The target is flavodoxin from a Lachnospiraceae bacterium.

Target sequence: MSKVAIIYYSQTGNTKAMAEGIAEGVRANGGEATLYIPQEVKPYMVRDCSAIALGCPAMRFEQLDDDIFEPAYEAIKPEFPGKKIALFGSYGWGGGEWMRTWEDEIQKEGIQLAAESVICCETPNSEVMEECRQLGRKLS

Starting nanobody, numbered sequentially along the chain: DVQLQESGGGLVQAGGSLRLSCAASGSLSSMQEVGWWRQAPGKEREFVARINDQGSILLADSVKGRFTISIDSAENTLALQMNRLKPEDTAVYYCFAHRRRDYWGQGTQVTVSS

Predicted complex (target, then binder):
């Protein structure tokens, strides 16, 4: 049984909804999904996971949240080698620029993403929620 | 691959109006986001307006009350109605769409004379 950690930051609920869709896809494919907010997750909690999905919405100036999300992300990052890693999040405008920046940075650190990142402009619609479920299936 | 082509740019006096149009080779209604950006000489490209896949409209503060964005589903075009134009609206205007990746038009020049 694949163990998948889904770690997300969400202020408006959009990224949280995406995280829940990913969890549905993991479970529908027979995997075990655990959702974490950044404040509660520690490296040992994800050590035995085969995959980690990371969600952070586009913040002001098209960046990741540096107050809550980024510290947890940096603490968990040593656990990434050997795992399937995927990214997701919601944004307000500007297409996927924050996600492309995030993808570029993580790849420069030697992490290869296991799937195409899932993004949406504000609230995820049914098509995006299905993409989230498919991402969950790929991670499980 | 989606191709975007702007039209309707030109020279207009301050206080005047202009309507930009963007034709797309693929369905605009299938995009997560469609919109307009602009770039004045020597400045970075800046956001103007967008419509998301649920019809929610967002306008930059500098154009609120003056600009209106819309989609014509029958013609598969994105429009930007620009009223009460100011010299500071002078820029190259770019049509923008996003689904999985960004698509940009080549731009149309808008010049507002004082």
């Amino acid at each position: 049984m694949s163990k998948v950690a889904i770690i997300y930051y969400s202020q408006t609920g959009n990224t949280k909804a995406m995280a829940e869709g990913i969890a549905e896809g993991v479970r529908a494919n027979g995997g075990e999904a655990t959702l974490y907010i950044p404040q509660e997750v520690k490296p040992y909690m994800v050590r035995d996971c085969s995959a980690i999905a990371l969600g952070c919405p586009a913040m002001r100036f098209e960046q990741l949240d540096d107050d809550i999300f980024e510290p947890a992300y940096e603490a968990i990052k040593p656990e990434f080698p050997g795992k399937k890693i995927a990214l997701f999040g919601s944004y307000g405008w500007g297409g996927g620029e924050w996600m492309r920046t995030w993808e570029d940075e993580i790849q420069k650190e030697g992490i290869q993403l296991a799937a195409e990142s899932v993004i949406c402009c504000e609230t995820p619609n049914s098509e995006v929620m299905e993409e989230c479920r498919q991402l969950g299936r790929k991670l499980s | 691959d989606v191709q975007l082509q702007e039209s309707g740019g030109g020279l207009v006096q301050a206080g005047g109006s202009l309507r930009l149009s963007c034709a797309a080779s693929g369905s605009l209604s299938s995009m997560q986001e469609v919109g307009w950006w602009r770039q004045a000489p020597g400045k970075e490209r800046e956001f103007v307006a967008r419509i998301n896949d649920q019809g929610s409209i967002l306008l930059a503060d500098s154009v609120k009350g003056r600009f209106t964005i819309s989609i014509d589903s029958a013609e598969n075009t994105l429009a930007l109605q620009m009223n009460r134009l100011k010299p500071e609206d002078t820029a190259v205007y770019y049509c923008f769409a996003h689904r999985r990746r960004d698509y940009w038009g080549q731009g149309t020049q808008v010049t507002v004379s004082s």

All structures and effects described here come from computational prediction, and none has been confirmed by experiment.

The first variant carries Q54E in the binder's CDR2, and its predicted binding shows a large loss relative to the parent sequence, meaning the best design so far. Q54 hydrogen-bonds to the backbone of target T123, whereas the variant cannot be placed reliably on the target. Glutamate keeps the shape of glutamine but cannot donate a hydrogen bond, and its negative charge probably sits badly near target E122.

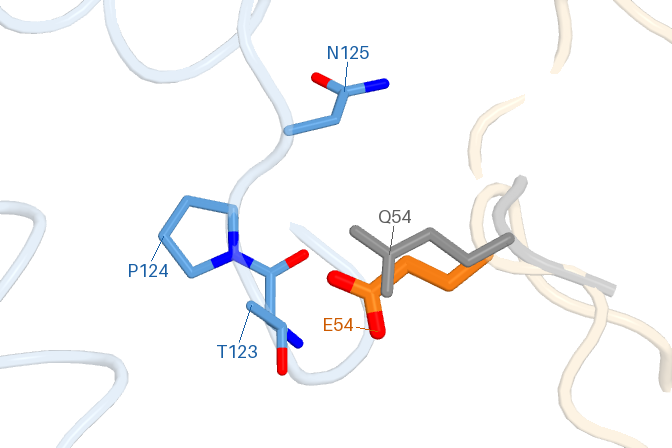
Q54E overlaid on the parent pose near T123, P124 and N125, with the old side chain gray, the new one orange and target residues blue. Throughout, dashed lines are the polar contacts of just the one model drawn; the text follows the consensus of the predictions, so the two can differ.

Variant R100E, in CDR3, shows a steep drop in computed affinity. Binder R100 forms a salt bridge with target E116, and no dependable binding mode emerges after the edit. Reversing the charge presumably turns an attraction into a repulsion.

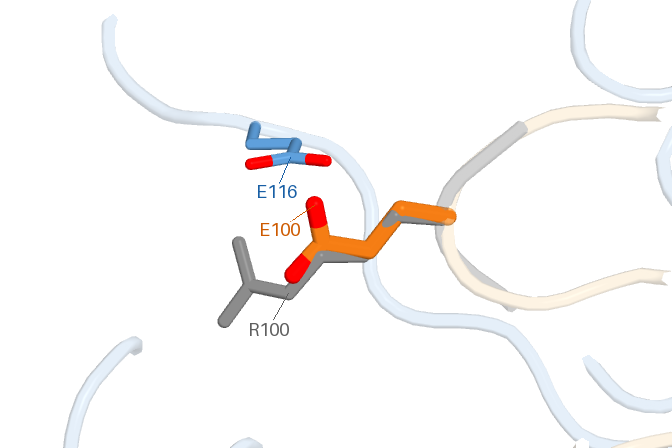
R100E overlaid on the parent pose beside target E116.

After N52D in CDR2, the predicted affinity is much lower. N52 rests against target C121 and hydrogen-bonds to both its backbone and E122. With aspartate, the position of the binder becomes uncertain. The likely cause is that an amide able to donate a bond to E122 gives way to a carboxylate that repels it.

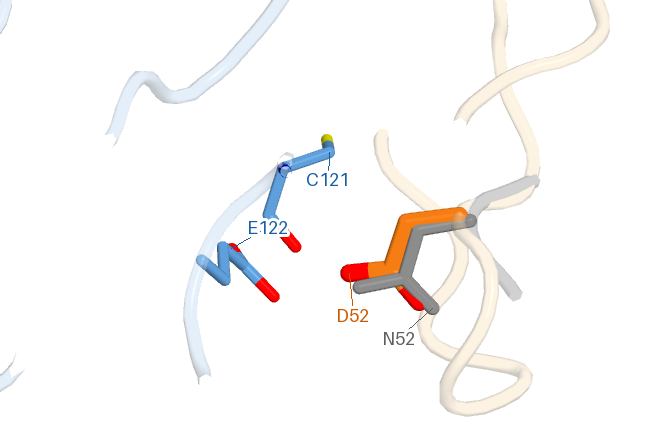
N52D overlaid on the parent pose with target C121 and E122.

Modelled binding deteriorates sharply after F96S in CDR3. The F96 ring lies against target G94 and G95, and the serine variant finds no convincing placement. Glycines leave their backbone exposed for a broad side chain to cover, and serine is probably too small to do so.

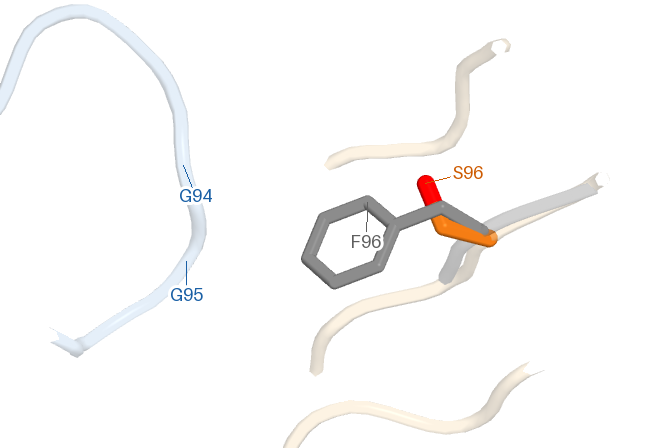
F96S overlaid on the parent pose next to target G94 and G95.

In the R50F variant, association with the target is predicted to be far weaker than in the parent sequence. R50, in CDR2, hydrogen-bonds to the backbone of target G92, leans on C121 and forms a salt bridge with E122. Phenylalanine offers bulk but can make neither polar interaction, which may be why the modelled complex is unreliable.

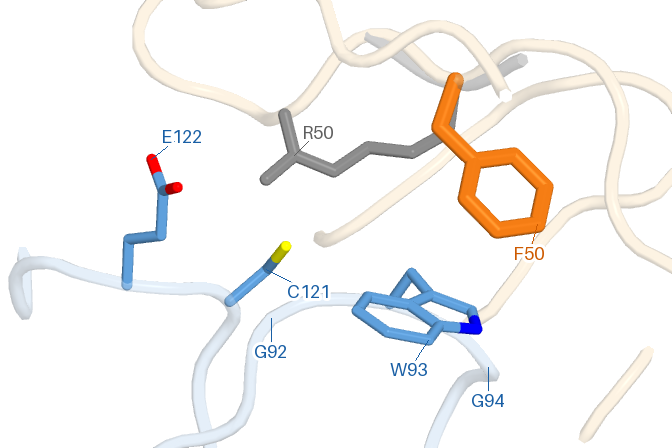
R50F overlaid on the parent pose among target G92, W93, G94, C121 and E122.

Taken alone, the CDR3 edit H98S is expected to make the nanobody bind more tightly. H98 sits against target G95 and I119, while serine only grazes Y91, G95 and G96. Reduced contact does not explain a gain by itself, but a smaller side chain may let the loop settle more easily against the target's glycines. H98S joins the parent sequence.

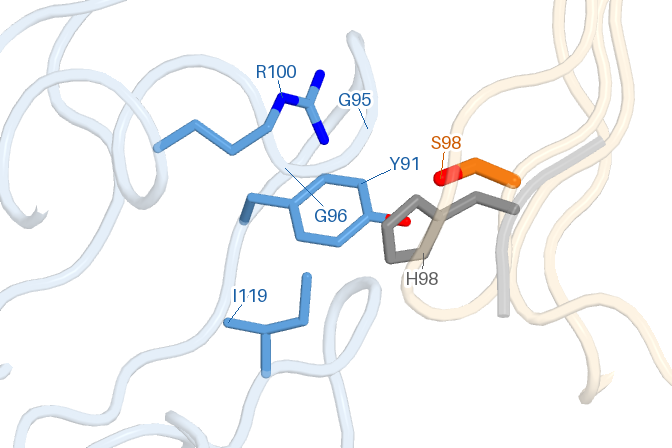
H98S with target Y91, G95, G96, R100 and I119.

For R99T, also in CDR3, the prediction is a large loss of binding. In the current parent, R99 forms salt bridges with E127 and E131 on a target helix. Threonine is short and neutral, so it can replace neither, and this plausibly accounts for the variant's poorly defined position on the target.

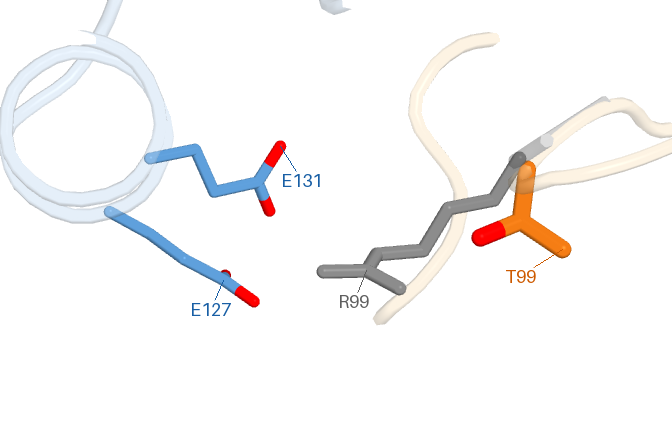
R99T overlaid on the parent pose facing target E127 and E131.

Variant D102N, in CDR3, gives a gain in computed affinity. D102 forms a salt bridge with target R100 but also lies close to the like charge of target E97. Asparagine still engages that arginine, now through a hydrogen bond, and it also nestles against target G95 and bonds to its backbone. Binder F96 loses its contact with G94. Relief from repulsion and the new backbone bond appear to outweigh what is given up, so the parent sequence now carries H98S and D102N.

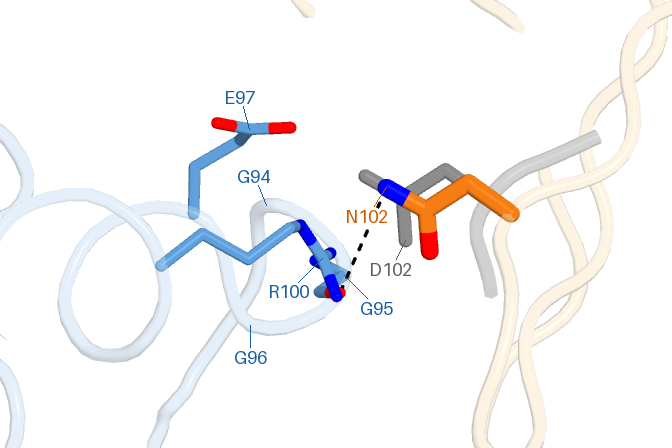
D102N with target G94, G95, G96, E97 and R100.

After R50T, the predicted affinity is far lower, and the binder has no trustworthy placement. Threonine is polar, but it lacks the charge to pair with target E122 and probably the reach to contact G92 and C121. Since both an aromatic and a small polar replacement fare badly, this site seems to need arginine's combination of length, charge and hydrogen-bond donors.

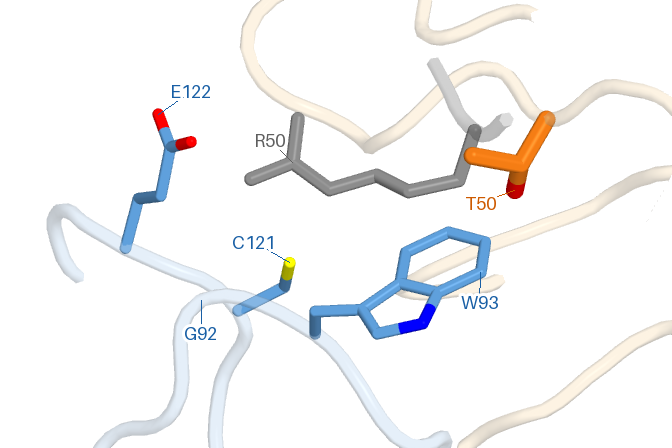
R50T with target G92, W93, C121 and E122.

Modelled binding falls off heavily after S98V. In the parent that includes D102N, S98 hydrogen-bonds to the backbone of target G95, whereas the valine variant does not settle into a credible complex. Valine has no hydroxyl, and its branched side chain may crowd a spot where the larger histidine also does less well than serine.

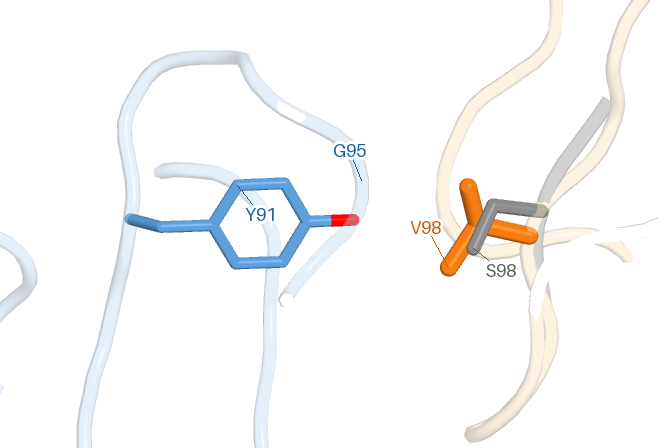
S98V beside target Y91 and G95.

In the R100L variant, the interaction is predicted to be weaker than in the parent sequence. Binder R100 by now forms salt bridges with both target E116 and E131. Leucine loses these and makes just a hydrogen bond from its backbone to the target's own R100. The loss is milder than with glutamate in the earlier parent, suggesting that positive charge suits this position best and negative charge worst.

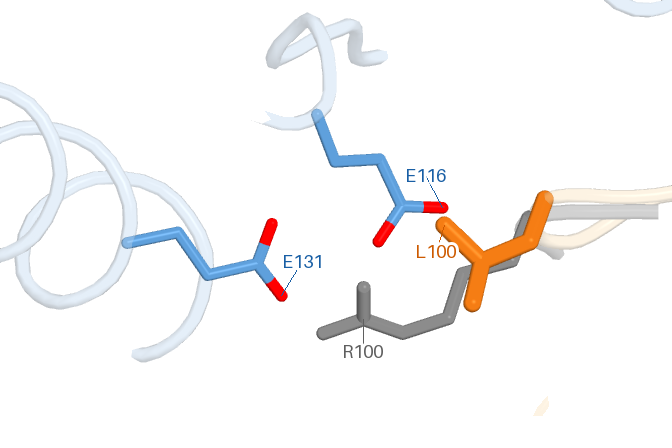
R100L with target E116 and E131.

On its own, Q32F in CDR1 is expected to loosen binding. Q32 hydrogen-bonds to the backbone of target I119. Phenylalanine instead lies against I119, C120 and V128, and neighboring binder E33 loses its bond to the backbone of target G94. The added nonpolar contact apparently does not repay the lost hydrogen bonds.

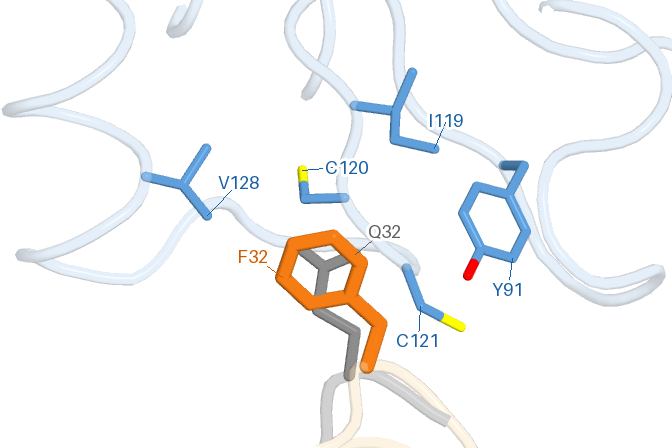
Q32F among target Y91, I119, C120, C121 and V128.

With E33D in CDR1, the computed result is a large loss relative to the parent sequence. E33 hydrogen-bonds to target Y91 and to the backbone of G94 and G95, and it rests against W93. Aspartate keeps the Y91 bond and touches Y91 and C121, but no longer reaches W93 or the glycines. Binder N102 also loses its hold on G95, although binder R100 gains contacts with target E116 and R100. The charge is unchanged, so side-chain length seems to be what matters.

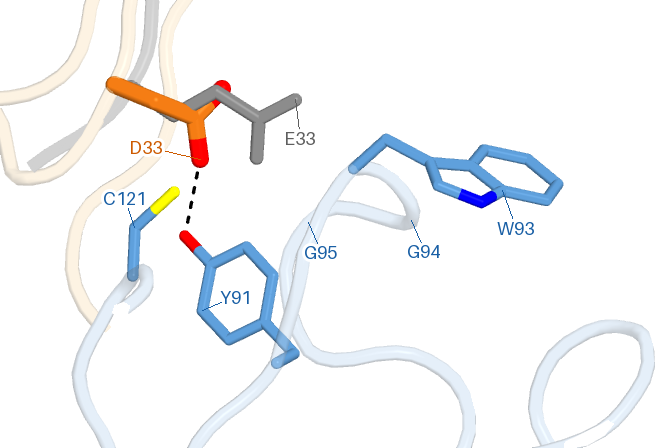
E33D with target Y91, W93, G94, G95 and C121.

Variant S98G shows a drop in predicted affinity. The serine's bond to the backbone of target G95 disappears, and glycine makes no lasting contact with the target. Smallness alone therefore seems insufficient. Of the residues tried here, serine probably does best because it is compact and still offers a hydroxyl.

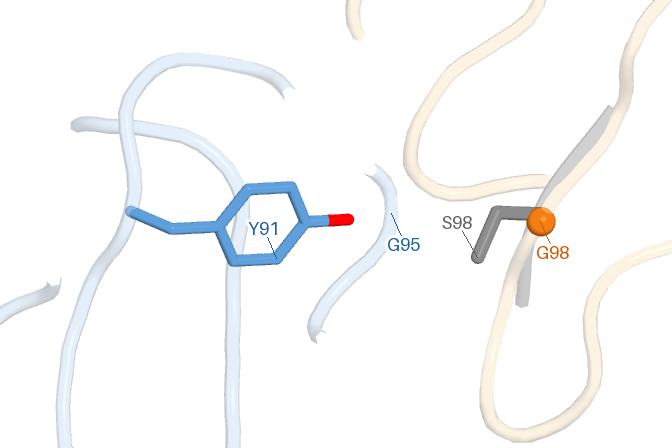
S98G beside target Y91 and G95.

After N52T, the modelled affinity is lower. Threonine touches target C121 and E122 but makes neither of asparagine's hydrogen bonds, and binder R50 loses contact with C121. Together with N52D, this suggests that the amide itself is valuable, with a neutral substitute costing less than an acidic one.

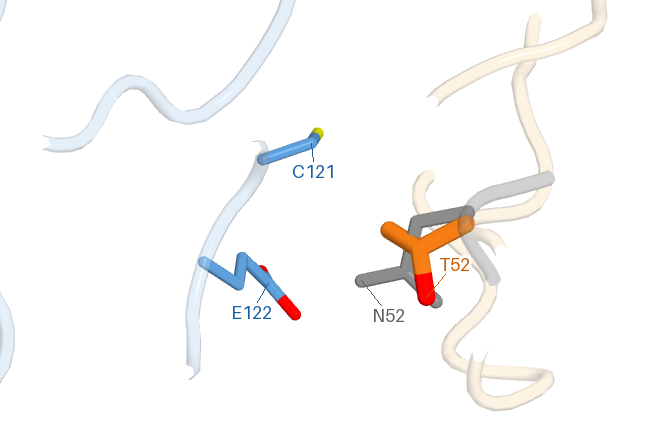
N52T with target C121 and E122.

Predicted binding worsens greatly after Q54D. The parent's bond to the backbone of target T123 has no clear counterpart, because the variant's placement is uncertain. Acids of both lengths now give large losses here, which points to the negative charge or the missing donor more than to reach.

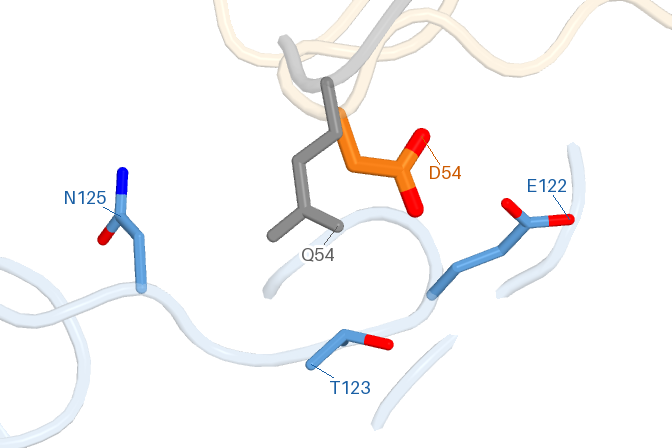
Q54D overlaid on the parent pose near target E122, T123 and N125.

In the E33V variant, binding is computed to be much weaker than in the parent sequence. Valine touches target Y91 and C121 but makes none of glutamate's hydrogen bonds. Binder W37 also loses contact with target G94, and N102 lets go of G95. As with aspartate, a short side chain misses the glycine loop and other contacts there fall away, so E33 may help hold this whole region together.

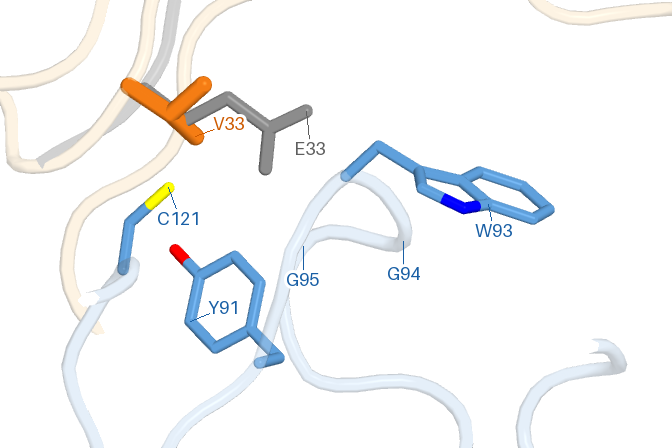
E33V with target Y91, W93, G94, G95 and C121.

The best design overall carries H98S and D102N. It is predicted to bind far better than the starting nanobody, though its modelled interface is only moderately certain.

Final sequence: DVQLQESGGGLVQAGGSLRLSCAASGSLSSMQEVGWWRQAPGKEREFVARINDQGSILLADSVKGRFTISIDSAENTLALQMNRLKPEDTAVYYCFASRRRNYWGQGTQVTVSS

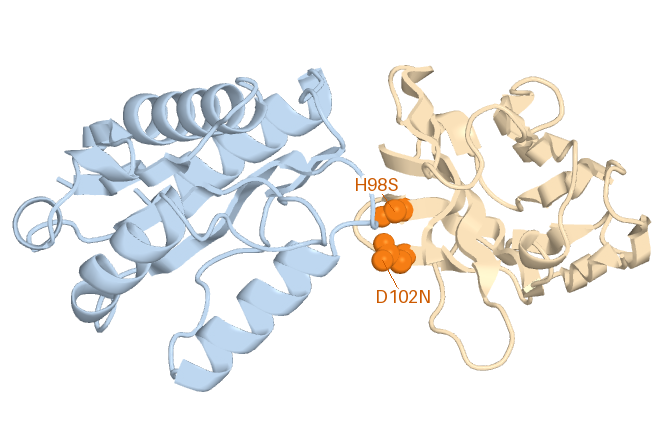
The final complex, with the target pale blue, the binder pale orange and the side chains changed from the start as orange spheres.

The predictions favor a binder that closely fits the target's loop from G92 to G95. That calls for a long hydrogen-bond acceptor at binder position 33, as glutamate provides, a broad ring at 96, a small hydroxyl at 98 and a neutral amide at 102. Binder W37, F47 and L58 cover target W93, but they are untested, as are the hydrogen bonds from binder D53 and S56.

Around that loop, the predictions favor arginines at binder positions 50, 99 and 100, facing target E122, E127, E116 and E131. They also favor amides at 32, 52 and 54, which bond to the target backbone at I119, C121 and T123. The changes to avoid are acids at 52, 54, 100 or 102, shorter side chains at 33 or 96, valine or glycine at 98, and nonpolar contact gained at the cost of a hydrogen bond or salt bridge.